# Antibody variants against an OmpR/PhoB-type domain

The target, an OmpR/PhoB-type domain-containing protein from Enterobacterales: MKFSGVTVDLAARVIHRGEEEVHLTPIEFRLLAVLLNNAGKVLTQRQLLNQVWGPNAVEHSHYLRIYMGHLRQKLEQDPARPRHFITETGIGYRFML

The starting antibody Fv: VH: QVQLQESGPGLVKPSETLSLTCTVSGFIDIRNYLHWVRQAPGKGLEWLGVILVGQPATYNTPFTSRLTISVDTSKNQFSLKLSSVTAADTAVYYCARVDGKGNKHWGQGTLVTVSS VL: EIVLTQSPDFQSVTPKEKVTITCRASQSVEKVLHWYQQKPDQSPKLLIKHATKLVSGIPSRFSGSGSGTDFTLTINSLEAEDAATYYCQQVYSDPRTFGQGTKLEIK

The predicted pose of the binder on its target:
Amino acid sequence: MKFSGVTVDLAARVIHRGEEEVHLTPIEFRLLAVLLNNAGKVLTQRQLLNQVWGPNAVEHSHYLRIYMGHLRQKLEQDPARPRHFITETGIGYRFML
Amino acid sequence: QVQLQESGPGLVKPSETLSLTCTVSGFIDIRNYLHWVRQAPGKGLEWLGVILVGQPATYNTPFTSRLTISVDTSKNQFSLKLSSVTAADTAVYYCARVDGKGNKHWGQGTLVTVSS
Amino acid sequence: EIVLTQSPDFQSVTPKEKVTITCRASQSVEKVLHWYQQKPDQSPKLLIKHATKLVSGIPSRFSGSGSGTDFTLTINSLEAEDAATYYCQQVYSDPRTFGQGTKLEIK
Repeated sequence: MKFSGVTVDLAARVIHRGEEEVHLTPIEFRLLAVLLNNAGKVLTQRQLLNQVWGPNAVEHSHYLRIYMGHLRQKLEQDPARPRHFITETGIGYRFML
Repeated sequence: QVQLQESGPGLVKPSETLSLTCTVSGFIDIRNYLHWVRQAPGKGLEWLGVILVGQPATYNTPFTSRLTISVDTSKNQFSLKLSSVTAADTAVYYCARVDGKGNKHWGQGTLVTVSS
Repeated sequence: EIVLTQSPDFQSVTPKEKVTITCRASQSVEKVLHWYQQKPDQSPKLLIKHATKLVSGIPSRFSGSGSGTDFTLTINSLEAEDAATYYCQQVYSDPRTFGQGTKLEIK
């Protein structure tokens, strides 16, 4: 998958930006994979927490906010004005190509 | 220090296949981008294609039907085959490697002349 | 395909002066643009990656700026050894493309 100069190989767990490797932690990668596998869809905070941290973590929305910030910082051109990792206010998040 | 060296015939007849190999003194792994670039005499750089190890190659649009890039990681080599060549394919051909940190190393280039 | 247009095509320059080379993309490449130097009969050498990041070992007189569609390579106090052809390259989308080049000569 490719977007804005980022190349993601989910099978090999390798991410590049402008041909330079971008390191993601296991949690960051799992969050990215969930978003990419559901590209274009709004995922609720509960869905994301459950899929990334498991069913016992659905009450910890602050983890999701922090890790979405990590993905934006590493993969967005301007993390403050994301084009791909979109907040859907009051609902959750969406990945857009 | 990583070094790349192109090798292959310097003269190729029209309609035949141009075949080059790039030997890399360092390791080639899944994080490497391996490029071929050419430069016709007196002209600018023309990107031919790239392969990220373990993935299909991507080719520049005019070459999609004629160009094959492949990798042999056990020999630390990658190759270019350009079929049905004409005089317009006369150029210096460069190989290049980008490692996972974004360091880019080029071969010295080899002139390939397409002539009868 | 993203076309990169450099300006000027050619410039005759005086040592110790500031030189500016521009690269304009036909559509946004964000910051995924590199600058190369190529001296006669030599391979290209990467100077600047990601529009602004100076490559290790490259003199600090070289700098890059820009984002989106408009990019600039600057040489602050030109030296004789900087006589070369300079290329921009976008790695934002395939096919990857080079600018047509800017040749600098020393007066």

The site consists of strands bearing K2, D9, V14, H16 and R17, and loops that include the acidic run E19, E20 and E21. Binder residues are prefixed VH or VL, and unprefixed residues are the target's. Numbering is sequential along each chain.

All structures and outcomes here are computed predictions, untested by experiment. Each variant is compared with the reference, the best design so far.

## The acidic loop and neighbouring R17

What do VH G102T and VL S28R do to affinity, given that the glycine grazes E20 and the serine has no stable contact?

They are predicted to reduce it. The variant cannot be placed reliably on the target, so contacts offer no explanation.

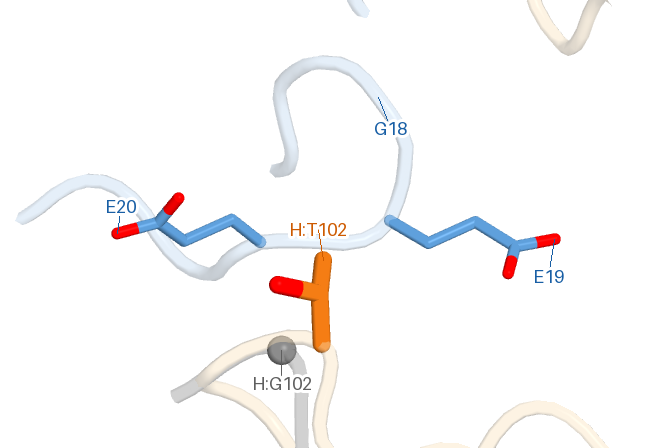
VH G102T near target G18, E19 and E20, with the old side chain gray, the new orange and target residues blue. In every panel, a dashed line is a polar contact in that particular model; a bond that most other predictions lack is treated as absent in the text.

Are VL K31D and VL V32L an upgrade, where the lysine only brushes Q77 and the valine skims S4, G5 and G18?

Yes, a large predicted upgrade, and this becomes the reference. The aspartate forms a salt bridge with R17, as VL E30 now does, and the leucine rests against G5, R17 and G18. Matched charge and fuller packing may both contribute.

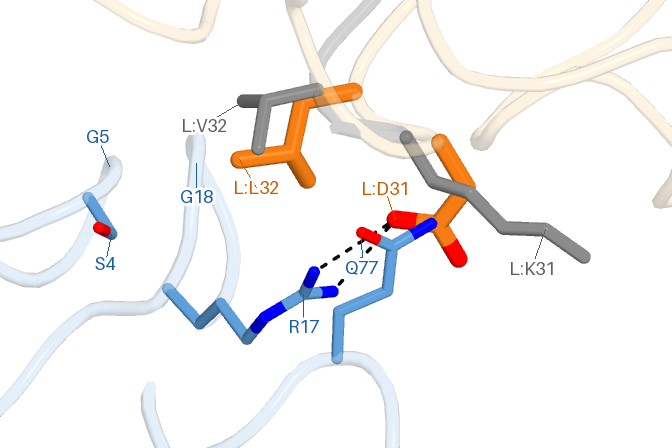
VL K31D and VL V32L with target S4, G5, R17, G18 and Q77.

Could VL E30Q and VL H50E boost binding, when the glutamate pairs with R17 and R83 and touches Q77, and the histidine lies against E20?

No, predicted binding stays level, and the reference stands. The glutamine hydrogen-bonds to R17 and Q77, perhaps compensating for the lost salt bridges. The new glutamate sits near the like-charged E20 without evident net cost.

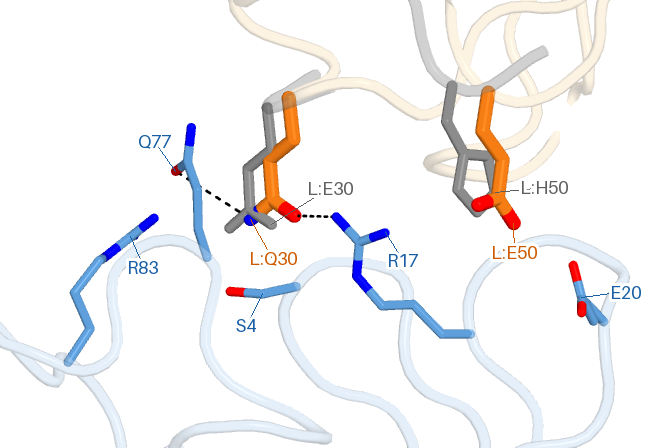
VL E30Q and VL H50E with target R17, E20, Q77 and R83.

What should we expect from VL K53R and VL D94S, replacing a lysine with no regular partner and an aspartate paired with K2?

Stronger predicted binding, so both are carried forward. The arginine forms a salt bridge with E20, while VL K49 loses its own. The K2 bridge and two contacts with E19 also go, so the contacts explain the gain only partly.

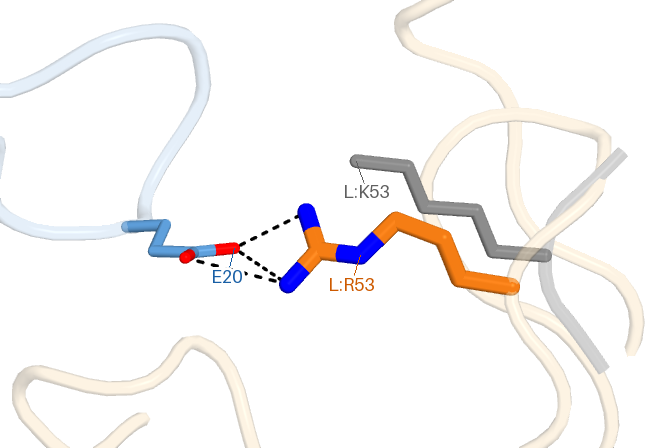
VL K53R with target E20.

## The surface from V14 to E21

VH R31 pairs with E21 and hydrogen-bonds through its backbone to H16, while VH V98 rests on E19. Any benefit from VH R31S and VH V98Q?

None: they are a large predicted liability. The serine keeps the backbone bond and the glutamine still meets E19. Losing the E21 salt bridge and packing is a plausible cause, though the glutamine may share the blame.

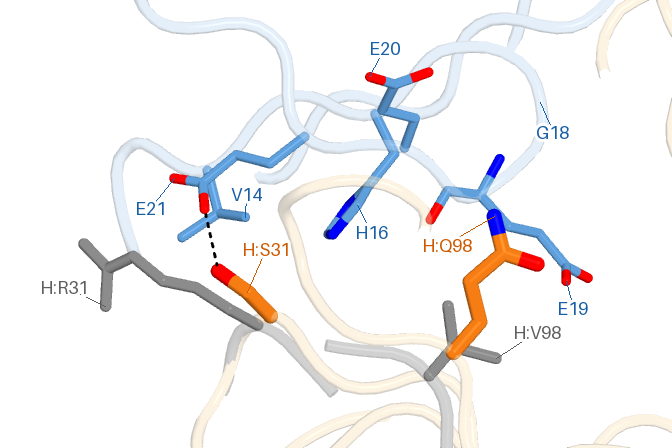
VH R31S and VH V98Q with target H16, E19 and E21.

What is the impact of VH H35K and VL L32T, where the histidine hydrogen-bonds to E19 and the leucine covers G5, R17 and G18?

Modelled binding strength falls sharply. The lysine makes a salt bridge with E19, but the threonine reaches only G18. Reduced packing, or a poor fit for the lysine, may outweigh the new charge pair.

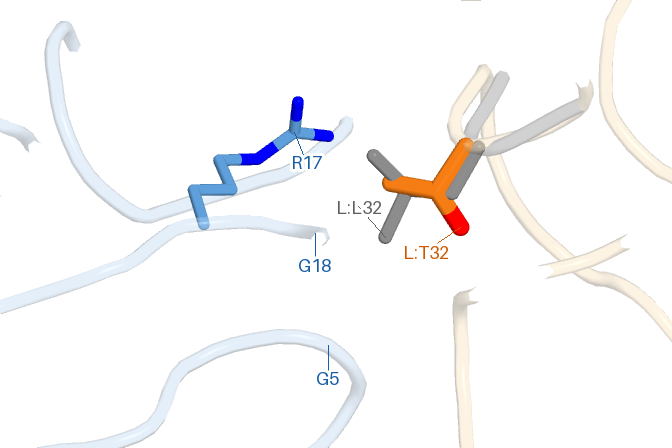
VL L32T with target G5, R17 and G18.

What do VH L52F and VL L32Y do to affinity, when the first leucine touches H16 and the second G5, R17 and G18?

They greatly reduce predicted affinity. The phenylalanine adds V14, and the tyrosine hydrogen-bonds to R17 and the S4 backbone. However, VH I30 loses V14, VL E30 its R17 bridge and VL H50 its E20 contact, suggesting that the rings displace useful neighbours.

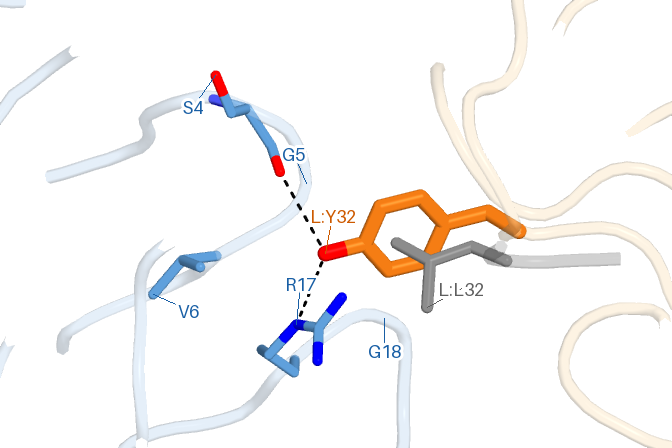
VL L32Y with target S4, G5, R17 and G18.

Are VH I30V and VH R31E an improvement on an isoleucine against V14 and an arginine holding H16 and E21?

No, they are a steep predicted downgrade. No dependable bound structure emerges, but glutamate would plausibly repel E21. Both variants lacking this arginine fare badly, although neither tests it alone.

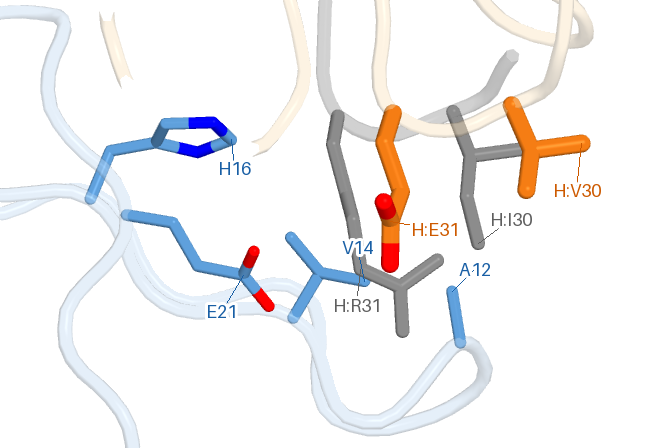
VH I30V and VH R31E, laid onto the reference pose, with target V14, H16 and E21.

## Around E19 and the E21 backbone

Could VH G100H and VL R96Y boost binding, given the glycine's backbone hydrogen bond with E21 and the arginine's packing and salt bridge with E19?

No, they are expected to weaken it. The backbone bond survives, but the tyrosine merely grazes K2. VH K104 and VL H34 pick up E19, apparently without making up for the arginine, though the added histidine may also cost something.

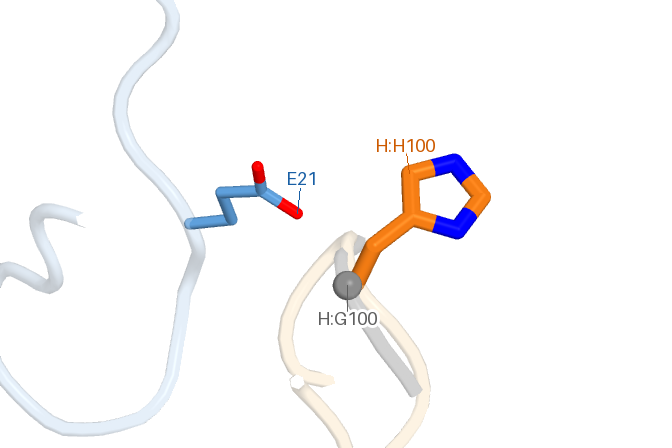
VH G100H with target E21.

What would VH G100R and VH G102K do, replacing one glycine bonded to the E21 backbone and another just reaching E20?

They weaken predicted binding greatly. The lysine lies against E20, but the backbone bond disappears, along with the contact between VH L52 and H16. Long side chains may distort this CDR-H3 loop, however well their charge suits the site.

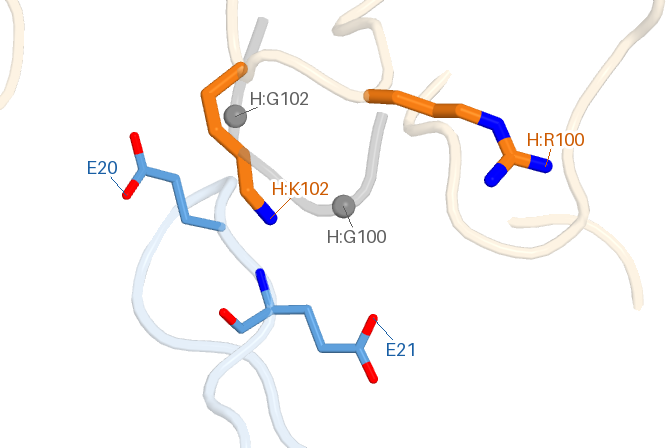
VH G100R and VH G102K with target E20 and E21.

Any benefit from VH Y33L and VL D31K, where the tyrosine lies across H16 and E19 and the aspartate pairs with R17?

None, and the computed penalty is large. The leucine retains both partners, but the lysine has no lasting contact. Placing a positive charge near R17 again probably hurts, and removing the aromatic ring may too.

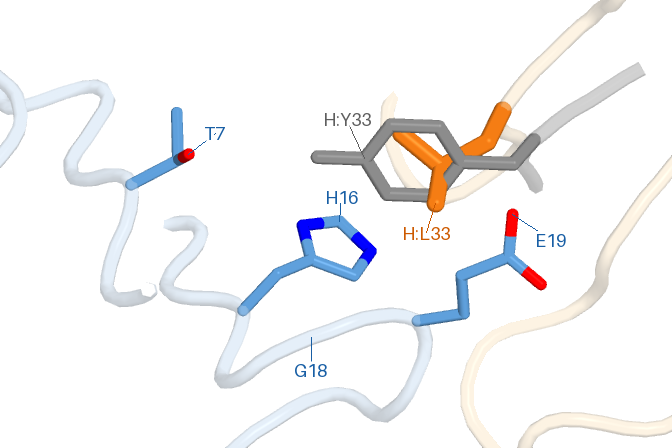
VH Y33L with target H16 and E19.

## The flanks at S4, E20 and D9

How do VH I30L and VL Y92L affect binding, when the isoleucine sits against V14 and the tyrosine against S4 and G5?

Predicted strength is about the same, and neither is kept. Both leucines make only glancing contacts, which suggests that close packing at these positions is not essential.

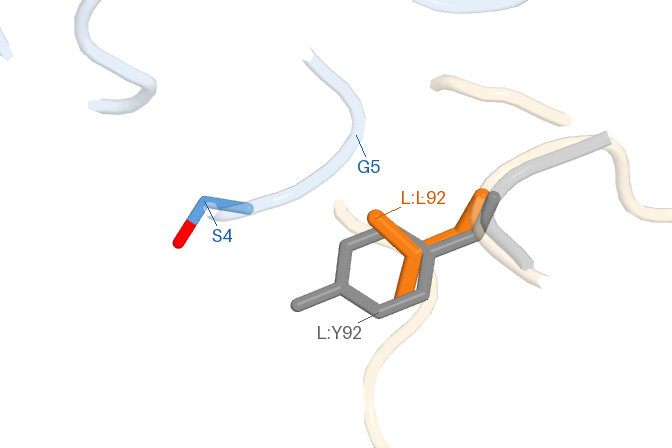
VL Y92L with target S4 and G5.

What do VL H50K and VL V91T do to affinity, with the histidine touching E20 and the valine E19?

They leave predicted affinity about where it is, so the reference stays. The threonine keeps the E19 contact. The lysine bridges to E20 but also approaches the positive R17, and these effects may cancel.

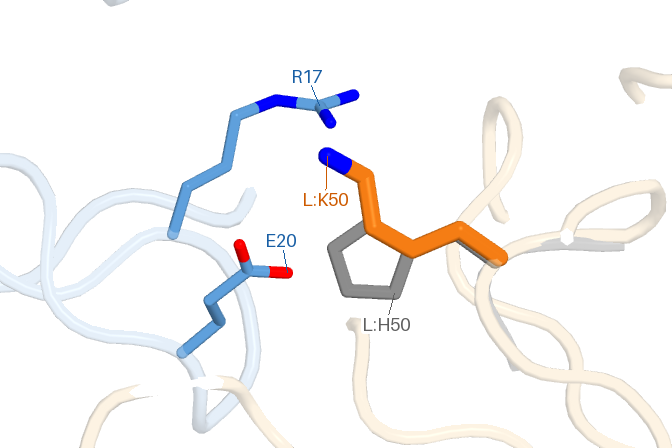
VL H50K with target R17 and E20.

Are VH Q55K and VH K104A an upgrade over a glutamine hydrogen-bonded to D9 and a lysine without a consistent contact?

Yes, a predicted upgrade, and the variant becomes the reference. VH K55 lies against D9 and forms a salt bridge, while VL Y92 gains a backbone hydrogen bond to K2. The charge pair is the likeliest reason, though the alanine, which stays off the target, could help indirectly.

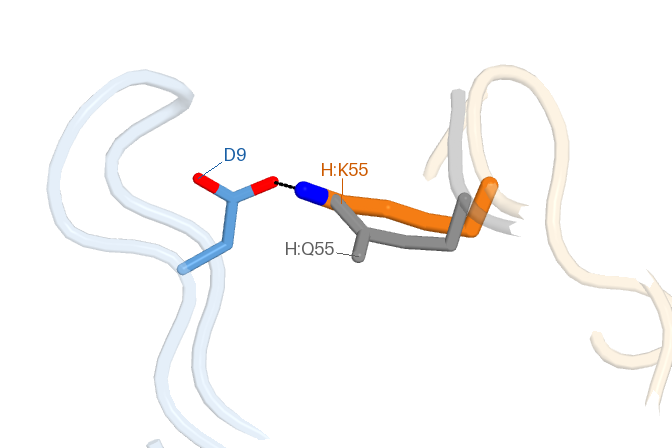
VH Q55K with target D9.

## The packing around H16 and G18

Could VH Y33R and VH L52S strengthen binding, when both old residues rest on H16 and the tyrosine also meets E19?

No, modelled binding is much weaker. The arginine keeps H16 and bridges to E19, but the serine loses contact. VH I30 and VH R31 also leave V14, and the latter's bond to H16 breaks, so the tyrosine and leucine may support this whole patch.

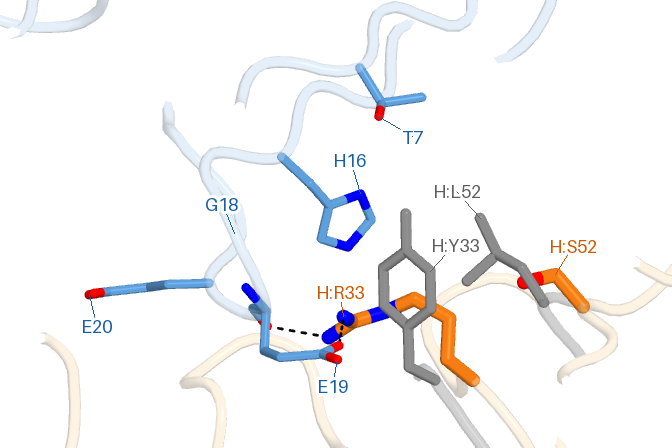
VH Y33R and VH L52S with target H16 and E19.

What should we expect from VH Y33N and VL L32E, replacing the tyrosine on H16 and E19 and the leucine on G5, R17 and G18?

Far weaker predicted binding. There is no trustworthy pose to inspect, but these polar side chains plausibly make poor replacements for two packing surfaces.

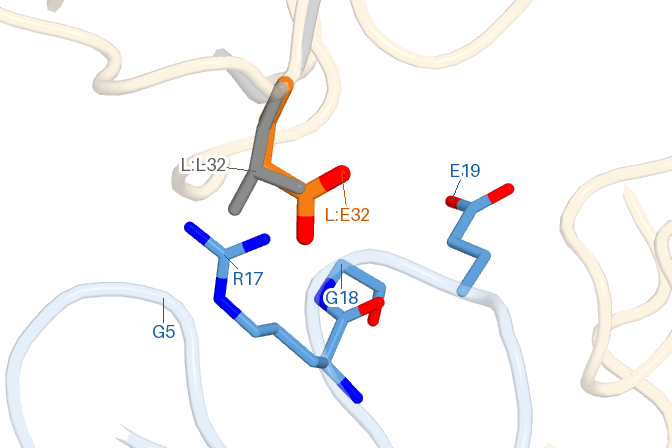
VL L32E, laid onto the reference pose, with target G5, R17, G18 and E19.

## The whole interface

The best design carries VH Q55K, VH K104A, VL K31D, VL V32L, VL K53R and VL D94S. Its interface is confidently modelled, and it is predicted to bind far better than the start.

Its sequence: VH: QVQLQESGPGLVKPSETLSLTCTVSGFIDIRNYLHWVRQAPGKGLEWLGVILVGKPATYNTPFTSRLTISVDTSKNQFSLKLSSVTAADTAVYYCARVDGKGNAHWGQGTLVTVSS VL: EIVLTQSPDFQSVTPKEKVTITCRASQSVEDLLHWYQQKPDQSPKLLIKHATRLVSGIPSRFSGSGSGTDFTLTINSLEAEDAATYYCQQVYSSPRTFGQGTKLEIK

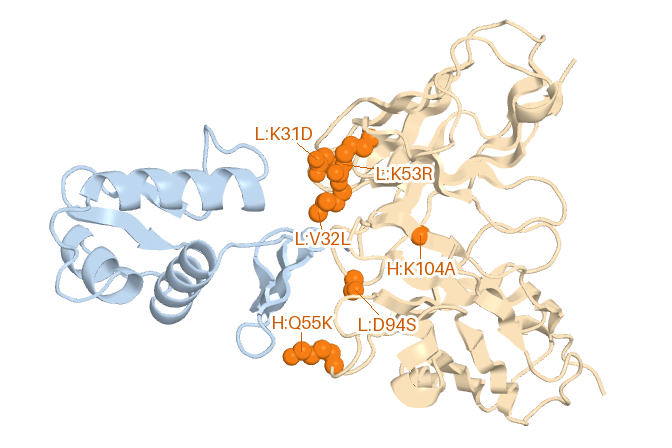
The final complex, with the target pale blue, the binder pale orange and side chains that differ from the start as orange spheres.

Because substitutions come in pairs, individual roles are inferred. The predictions favor charges matched to particular partners: arginines at VH 31, VL 53 and VL 96 for E21, E20 and E19 respectively, lysine at VH 55 for D9, and aspartate at VL 31 for R17.

For packing, they favor leucine at VL 32 against G5, R17 and G18, with VH Y33 and VH L52 against H16. They also favor keeping VH H35 bonded to E19 and glycines at VH 100 and VH 102. VL 30, VL 50, VL 91 and VL 92 appear more tolerant.

They argue against reversing matched charges, putting polar or aromatic residues at VL 32, and adding positive charge near the acidic loop at the expense of packing or backbone hydrogen bonds.